A leucine on the open face of a β-strand marked the middle of this site, with a valine on another strand and acidic side chains to either side. The target was a DUF3168 domain-containing protein from Bifidobacterium, and the binder was a nanobody. All structures and effects on binding described here were computed, and none was measured.

Target sequence: MLSIETTLVQFLNRQPELTGIPVSTDVPPQRPERFVTVERVGGDETPFTDHPMLAIQCWGTSRMQASFLAQRVKTLLERATRIPAVARVRIESTLNDPLDEHTPRYQITAELTVHKHM

Starting nanobody: QVQLQESGGGLVQAGGSLRLSCTTSGFTGPILIVSWFRQAPGEEREFVGRIYVKSGYIRYADSVKGRFTISRDNAKNTFYLQMNSLKTEDTAVYYCAANAAGSEPYYWGQGTQVTVSS

This is the structural model for those sequences.
């Protein structure tokens, strides 16, 4: 059974709007100019549903690039309900969250509702 | 209206400990993230760590892992940064910052000075 992180990474990597923009759970060793990372940062779980809280970071070479990437990723997250196990996506916030002065990045904080068995 | 106020800074010897507090008020929506940053004179602002408030998930910068601990007092809207095994390179102004639901920017505190003497 794939984790929600892996499932979402695979889903996003298939989207044509992200052609040339890799999505992964870890920061790549050689950073592309733009890329997306997905990290689970909490969430409640019951026997039937999972409510993962995800930090989805959108990295760019400028604040503008990172912001545009974040808007694009937010739109694609609305499509994540096409994944059979994913019932709902709720965007909690979008944060200008640079790693340092030279590493532009936006973070989307989202909560999903995921069915554990179909 | 929205206020974050740091306190607990001061002068401490290397190897010593200090606890910083960040008291939050005036938020109309839930706080999602509280982050600590620091900035030494002539240097860039540096991420120290963050807590995802709903889940309690905490992420630290590599430079402080094992020495610093973030915690919170749910009843009083106060977040703590416990700093142990302090080094002279930890000398900086420390800031807390919060991201609230529906907001893009951090709200920032005024900063508190920490000085570590050899």
């Amino acid at each position: 059974m794939l984790s929600i992180e892996t499932t979402l990474v695979q889903f996003l990597n298939r989207q044509p709007e992200l052609t040339g923009i890799p999505v992964s759970t870890d920061v790549p060793p050689q950073r592309p100019e733009r890329f997306v990372t997905v990290e689970r940062v909490g969430g409640d779980e019951t026997p039937f549903t999972d409510h993962p809280m995800l930090a989805i970071q959108c990295w760019g070479t400028s604040r503008m690039q990172a912001s545009f990437l974040a808007q694009r990723v937010k739109t694609l997250l609305e499509r994540a309900t096409r994944i059979p196990a994913v019932a709902r996506v709720r965007i909690e916030s979008t944060l200008n969250d640079p790693l340092d002065e030279h590493t532009p990045r936006y973070q989307i904080t989202a909560e999903l509702t995921v069915h554990k068995h179909m | 209206q929205v206020q974050l106020q740091e306190s607990g800074g001061g002068l401490v010897q290397a190897g010593g400990s200090l606890r910083l507090s960040c008291t939050t008020s005036g938020f109309t929506g839930p706080i999602l993230i509280v982050s600590w940053f620091r900035q030494a004179p002539g240097e860039e602002r540096e991420f120290v760590g963050r807590i995802y408030v709903k889940s309690g998930y905490i992420r630290y910068a590599d430079s402080v892992k094992g020495r610093f601990t973030i915690s919170r007092d749910n009843a009083k809207n106060t977040f703590y940064l416990q700093m142990n095994s302090l080094k002279t390179e930890d000398t900086a102004v420390y800031y807390c910052a919060a991201n609230a639901a529906g907001s893009e920017p951090y709200y920032w505190g005024q900063g508190t000075q920490v000085t570590v003497s050899s």

Residues are numbered sequentially along each chain, without an antibody numbering scheme. In the starting model, CDR3 covered that leucine, target L95, with N99 and Y106, while L32 of CDR1 lay against target E92 and S93. CDR2 gathered Y52, S55 and Y57 around target V41, and its R50, K54 and R59 formed salt bridges with target D97, E111 and E39, respectively. Each candidate was built from and compared with the reference, the best design up to that point.

The first candidate combined S55L and R59H in CDR2 and was predicted to weaken binding greatly. In the reference, S55 hydrogen-bonded to the backbone of target V41 and rested against target G42, while R59 paired with target E39. The mutant could not be placed on the target reliably, so its contacts were unknown. Leucine has no hydroxyl to offer a backbone, and histidine is shorter than arginine and mostly uncharged, so either mutation could have contributed.

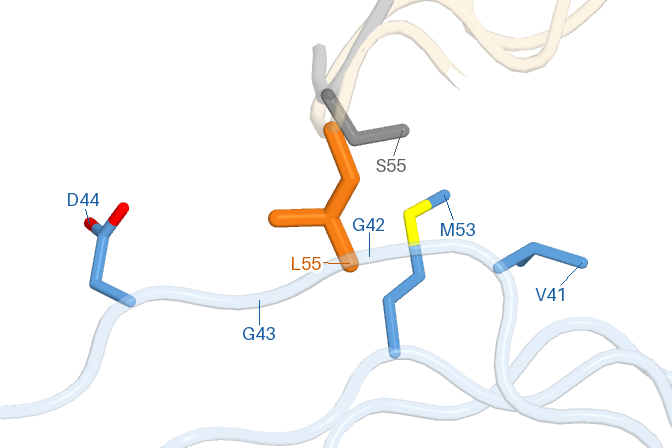
S55L is laid onto the reference pose near target V41, G42, G43 and M53, with the old side chain in gray, the new one in orange and target residues in blue. Each close-up shows one of several predicted models, with close polar atoms joined by dashes; the text goes by what most predictions agree on, which may be fewer bonds.

S55E with R59I, at the same positions, was also expected to hurt badly. Again there was no trustworthy model of the complex. Isoleucine could not replace the salt bridge to target E39, and glutamate put a longer, charged side chain where serine had fitted close to the target backbone. Together they made CDR2 more negative opposite an acidic surface, which may have added to the cost.

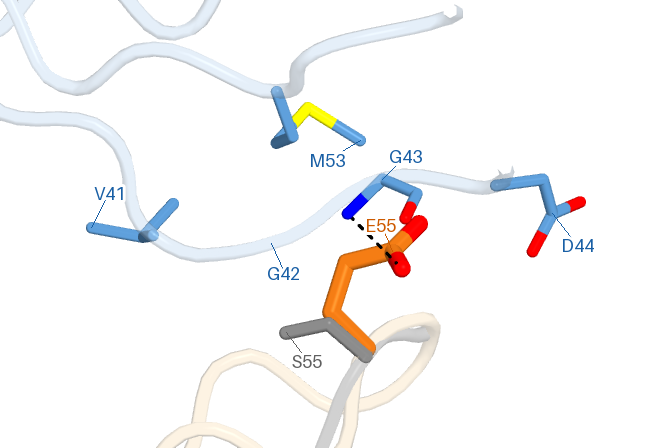
S55E is shown with target V41, G42, G43, D44 and M53.

I33F in CDR1, together with E104G in CDR3, was predicted to strengthen binding. I33 had only grazed target L95, Q107 and T109, whereas F33 packed against L95, and framework F47 gained contact with target L99. E104 had made a backbone hydrogen bond with target N96, which G104 gave up, merely brushing target T94 and L95. The aromatic ring plausibly covered the leucine better, and removing a negative charge may have suited the acidic site, but this candidate did not separate the effects. Both mutations were carried forward in the new reference.

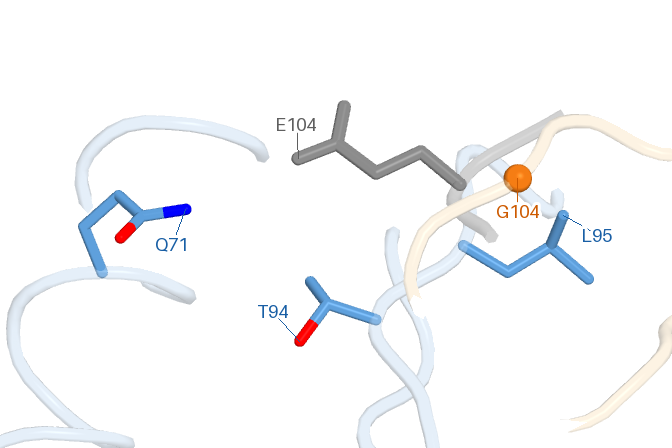
E104G is shown with target Q71, T94 and L95.

On that background, Y52N in CDR2 was predicted to weaken binding sharply. Y52 had laid its ring against target V41 and hydrogen-bonded to target Q107, and without it no dependable binding arrangement emerged. Asparagine can form hydrogen bonds, but it was probably too short and too polar to cover the valine while reaching the glutamine.

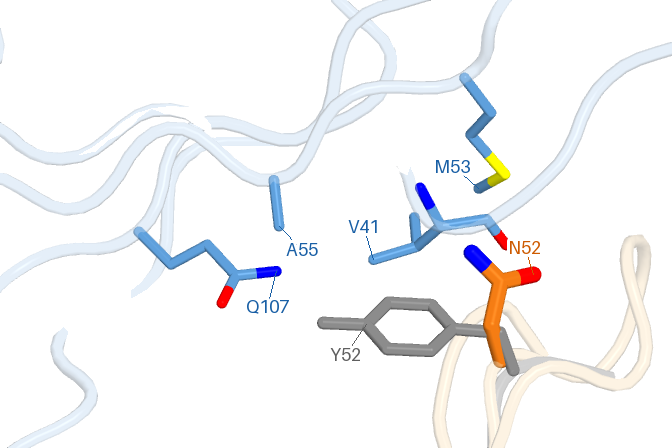
Y52N is overlaid on the reference pose beside target V41, M53, A55 and Q107.

The next candidate carried R50L and Y106I, a pair expected to hurt severely. Both original residues had engaged target D97, R50 through a salt bridge and Y106 through a hydrogen bond and packing. R50 also hydrogen-bonded to target Q107, and Y106 lay on target L95. The mutant's position on the target was uncertain. Aliphatic replacements would leave the aspartate without these polar partners, a likely cost even though leucine removed a positive charge from the vicinity of target R105.

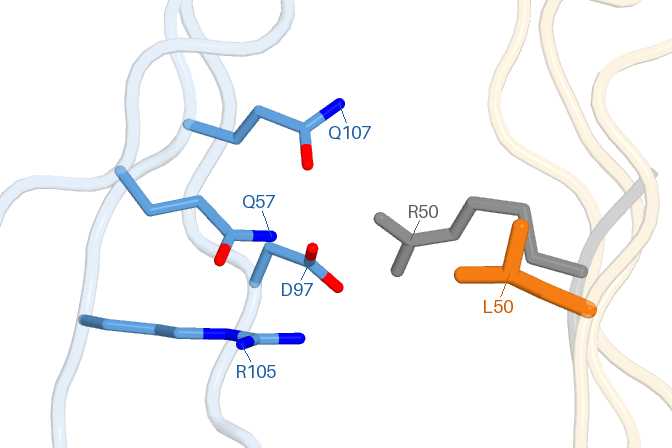
R50L is shown among target Q57, D97, R105 and Q107.

R59W alone brought a large predicted weakening of binding. The arginine had run alongside target E39 and formed a salt bridge with it, and the tryptophan variant yielded no reliable complex. The lost charge, the bulk of the rigid indole ring, or both could have been responsible.

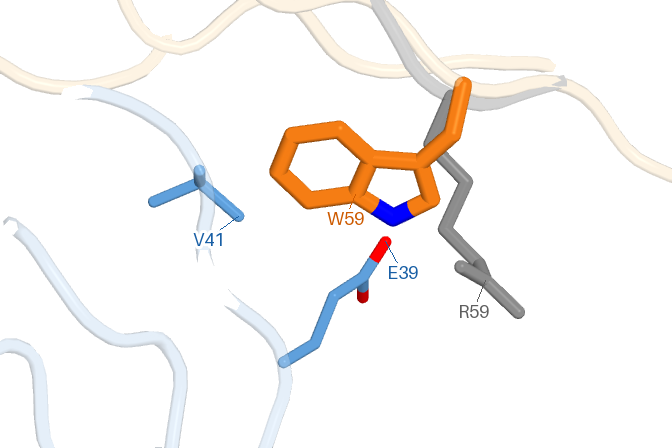
R59W is placed on the reference pose next to target E39 and V41.

F33V in CDR1 was expected to hurt a great deal. Where phenylalanine had packed against target L95, valine made only glancing contact with target Q107, and binder F47 lost its contact with target L99. Elsewhere, binder Y52 gained packing against target A55, and binder K54 came near the like charge of target R90. This single mutation showed that position 33 mattered in the predictions, probably because a short, branched side chain could not reach the leucine.

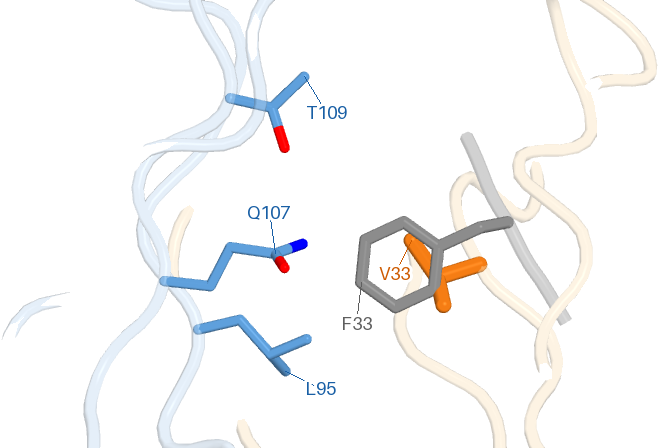
F33V is shown with target L95, Q107 and T109.

N99H and G104D, both in CDR3, left predicted binding about the same. H99 preserved the asparagine's hydrogen bond to target S93 and its packing on target L95, and it also leaned against S93. D104, like the glycine, scarcely met the target, while binder L32 lost its packing against target E92. Histidine appeared to be an adequate stand-in for asparagine, at least in this pairing. Neither mutation was kept.

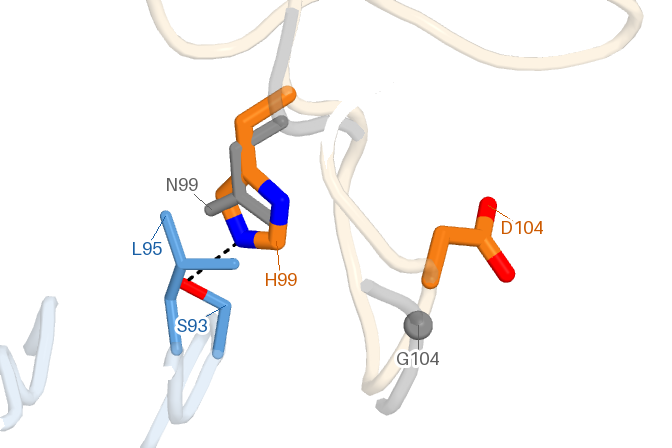
N99H and G104D are shown beside target S93 and L95.

With N99Y, binding was predicted to weaken markedly. Y99 still lay against target S93 and L95, but the hydrogen bond to S93 was gone. So were the backbone hydrogen bond between binder G102 and target E92 and the bond from binder Y106 to target D97. Set beside the histidine result, this suggested that position 99 could accommodate a small ring that kept the polar contact, whereas a longer one disturbed the surrounding CDR3.

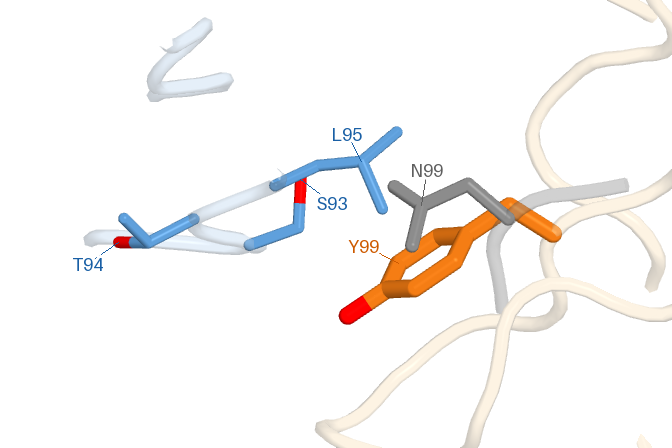
N99Y is shown with target S93, T94 and L95.

R50D and Y57E in CDR2 were together expected to hurt heavily. R50 had paired with target D97, and Y57 had hydrogen-bonded to target E39 while packing against E39 and V41. The mutant had no convincing placement from which to read new contacts. In the reference arrangement, each new carboxylate would have faced a target carboxylate, so repulsion was a reasonable explanation, along with the loss of aromatic cover for the valine.

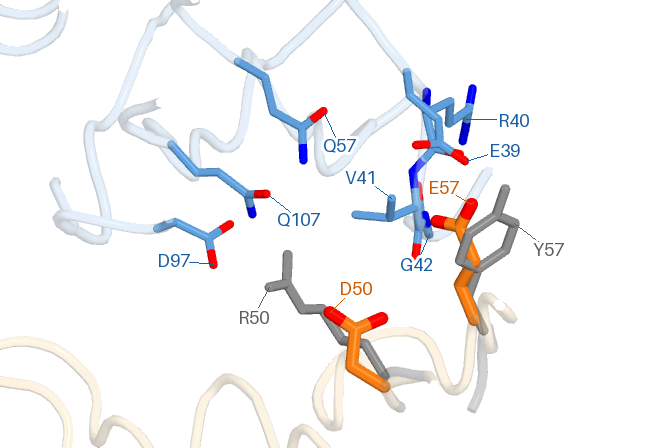
R50D and Y57E are laid onto the reference pose, with target residues including E39, V41, D97 and Q107.

A100Y in CDR3 was expected to make little difference. Alanine had only skimmed target S93, and the much larger tyrosine did no more, which suggested that the side chain pointed away from the interface. Framework E44 lost its hydrogen bond to target H102 but also moved away from the like charge of target D100. The reference kept its alanine.

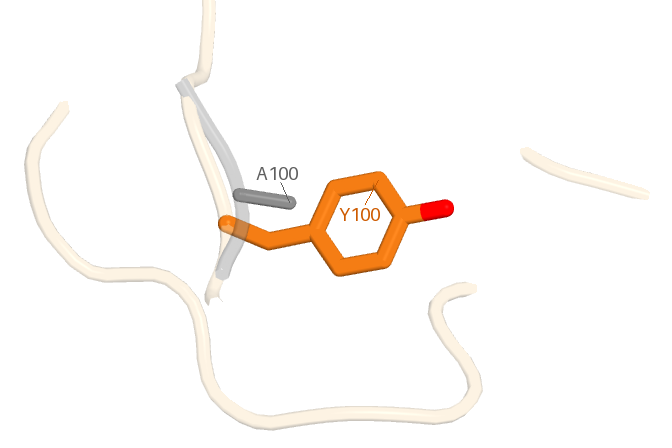
A100Y is shown with no target residue near enough to be drawn.

Pairing L32Y in CDR1 with Y106R in CDR3 was predicted to weaken binding substantially. Locally, both looked reasonable. Y32 retained the leucine's packing against target E92 and T109, reached target S93 and hydrogen-bonded to E92, while R106 formed a salt bridge with target D97. However, the packing of Y106 on target L95 and D97 disappeared, as did the contact of binder F47 with target L99 and the hydrogen bond from binder N99 to target S93. The new polar contacts apparently did not make up for these losses, though neither mutation could be blamed individually.

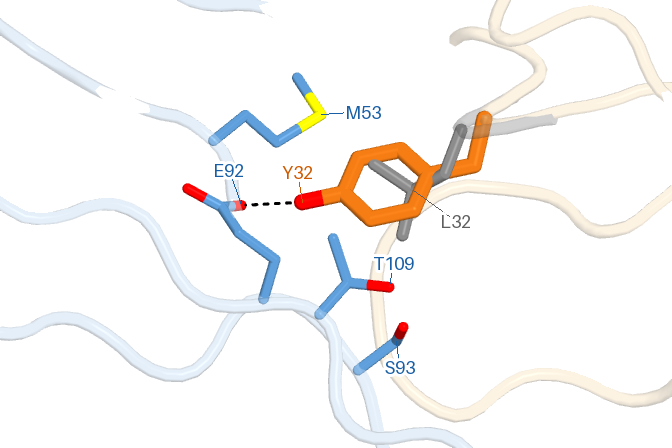
L32Y is shown with target M53, E92, S93 and T109.

R59N had essentially no predicted effect on binding. Asparagine replaced the salt bridge to target E39 with a hydrogen bond to the same residue. In the framework, E46 gained packing against target D100, while E44 drew away from D100 and lost its bond to target H102. A positive charge at position 59 therefore seemed dispensable, and the tryptophan result more likely reflected bulk or the lack of a well-placed partner for the glutamate. The reference retained R59.

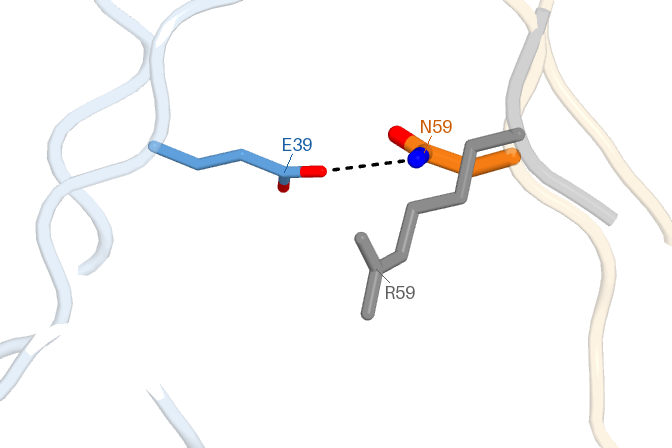
R59N is shown opposite target E39.

For Y52T, a large loss of binding strength was predicted. As with asparagine here, the nanobody could not be positioned with any certainty once the tyrosine's contacts with target V41 and Q107 were removed. Threonine offered a hydroxyl, but one held close to the backbone. Both results pointed to a need for the reach and flat surface of the ring.

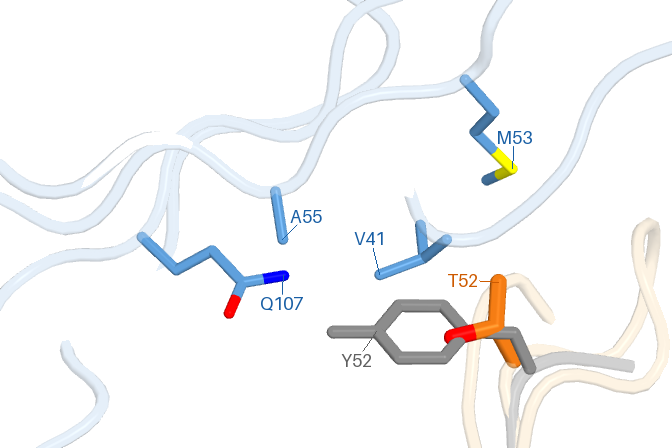
Y52T is overlaid on the reference pose with target V41, M53, A55 and Q107.

P105E in CDR3 was expected to help. Proline had made only marginal contact with target L95, whereas glutamate formed a salt bridge with target R63, on a helix beside the strands. The neighboring binder G104 also gained a backbone hydrogen bond with target N96, the contact E104 had made in the starting design. The benefit may have come from the charge pair, from releasing proline's constraint on the loop, or from both. This candidate became the reference.

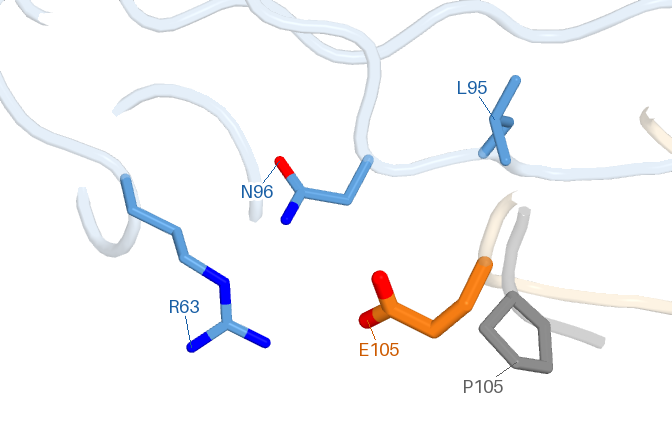
P105E is shown with target R63, L95 and N96.

F33M combined with Y106T was predicted to weaken binding greatly. Methionine still packed against target L95, as phenylalanine had, but threonine made no lasting contact where tyrosine had engaged target L95 and D97. Binder L32 also lost its packing against target T109, and the hydrogen bonds from binder N99 to target S93 and from binder G102 to target E92 disappeared. The contacts pointed more toward position 106, although the methionine was never assessed alone. Neither mutation was carried forward.

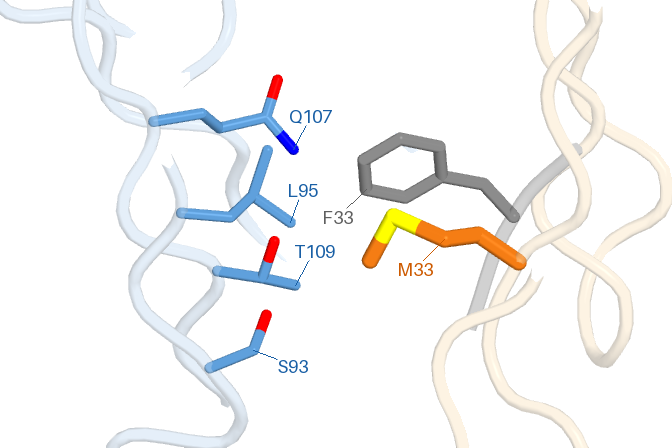
F33M is shown with target S93, L95, Q107 and T109.

The best design overall was the candidate carrying I33F, E104G and P105E. It was predicted to bind far more strongly than the starting nanobody, and its interface was modelled with confidence.

Final nanobody: QVQLQESGGGLVQAGGSLRLSCTTSGFTGPILFVSWFRQAPGEEREFVGRIYVKSGYIRYADSVKGRFTISRDNAKNTFYLQMNSLKTEDTAVYYCAANAAGSGEYYWGQGTQVTVSS

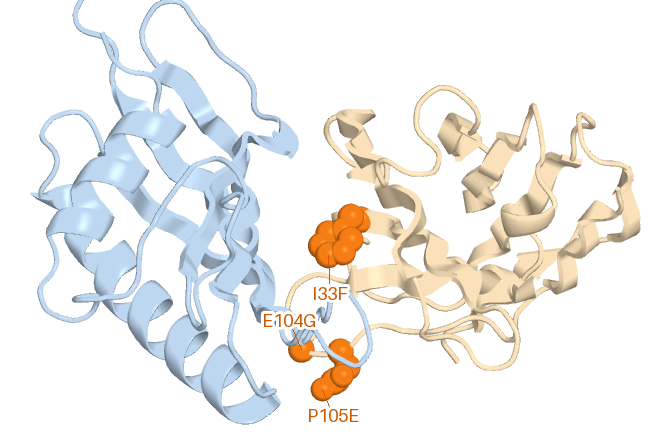
The whole final complex is shown with the target in pale blue, the binder in pale orange and the side chains that differ from the start as orange spheres.

Taken together, the predictions favored a binder that covered target L95 and V41 with aromatic side chains and satisfied the polar groups around them. The clearest evidence, from single mutations, supported phenylalanine at binder position 33 against target L95, tyrosine at 52 spanning target V41 and Q107, and glutamate at 105 facing target R63. Binder position 99 suited a compact hydrogen-bonding residue for target S93, either asparagine or histidine, and position 59 suited a donor for target E39, either arginine or asparagine. The best model also joined the backbone of binder G102 and G104 to that of target E92 and N96, while binder position 100 accepted a larger residue without gain.

The predictions also favored keeping binder R50 and Y106 on target D97, S55 and Y57 beside target V41, and L32 against target E92 and T109, although these were changed only in pairs and their individual importance remained uncertain. They disfavored short side chains at binder positions 33 and 52, the large rings of tryptophan at 59 and tyrosine at 99, acidic residues facing target E39 and D97, and trading aromatic packing on target L95 for additional polar contacts.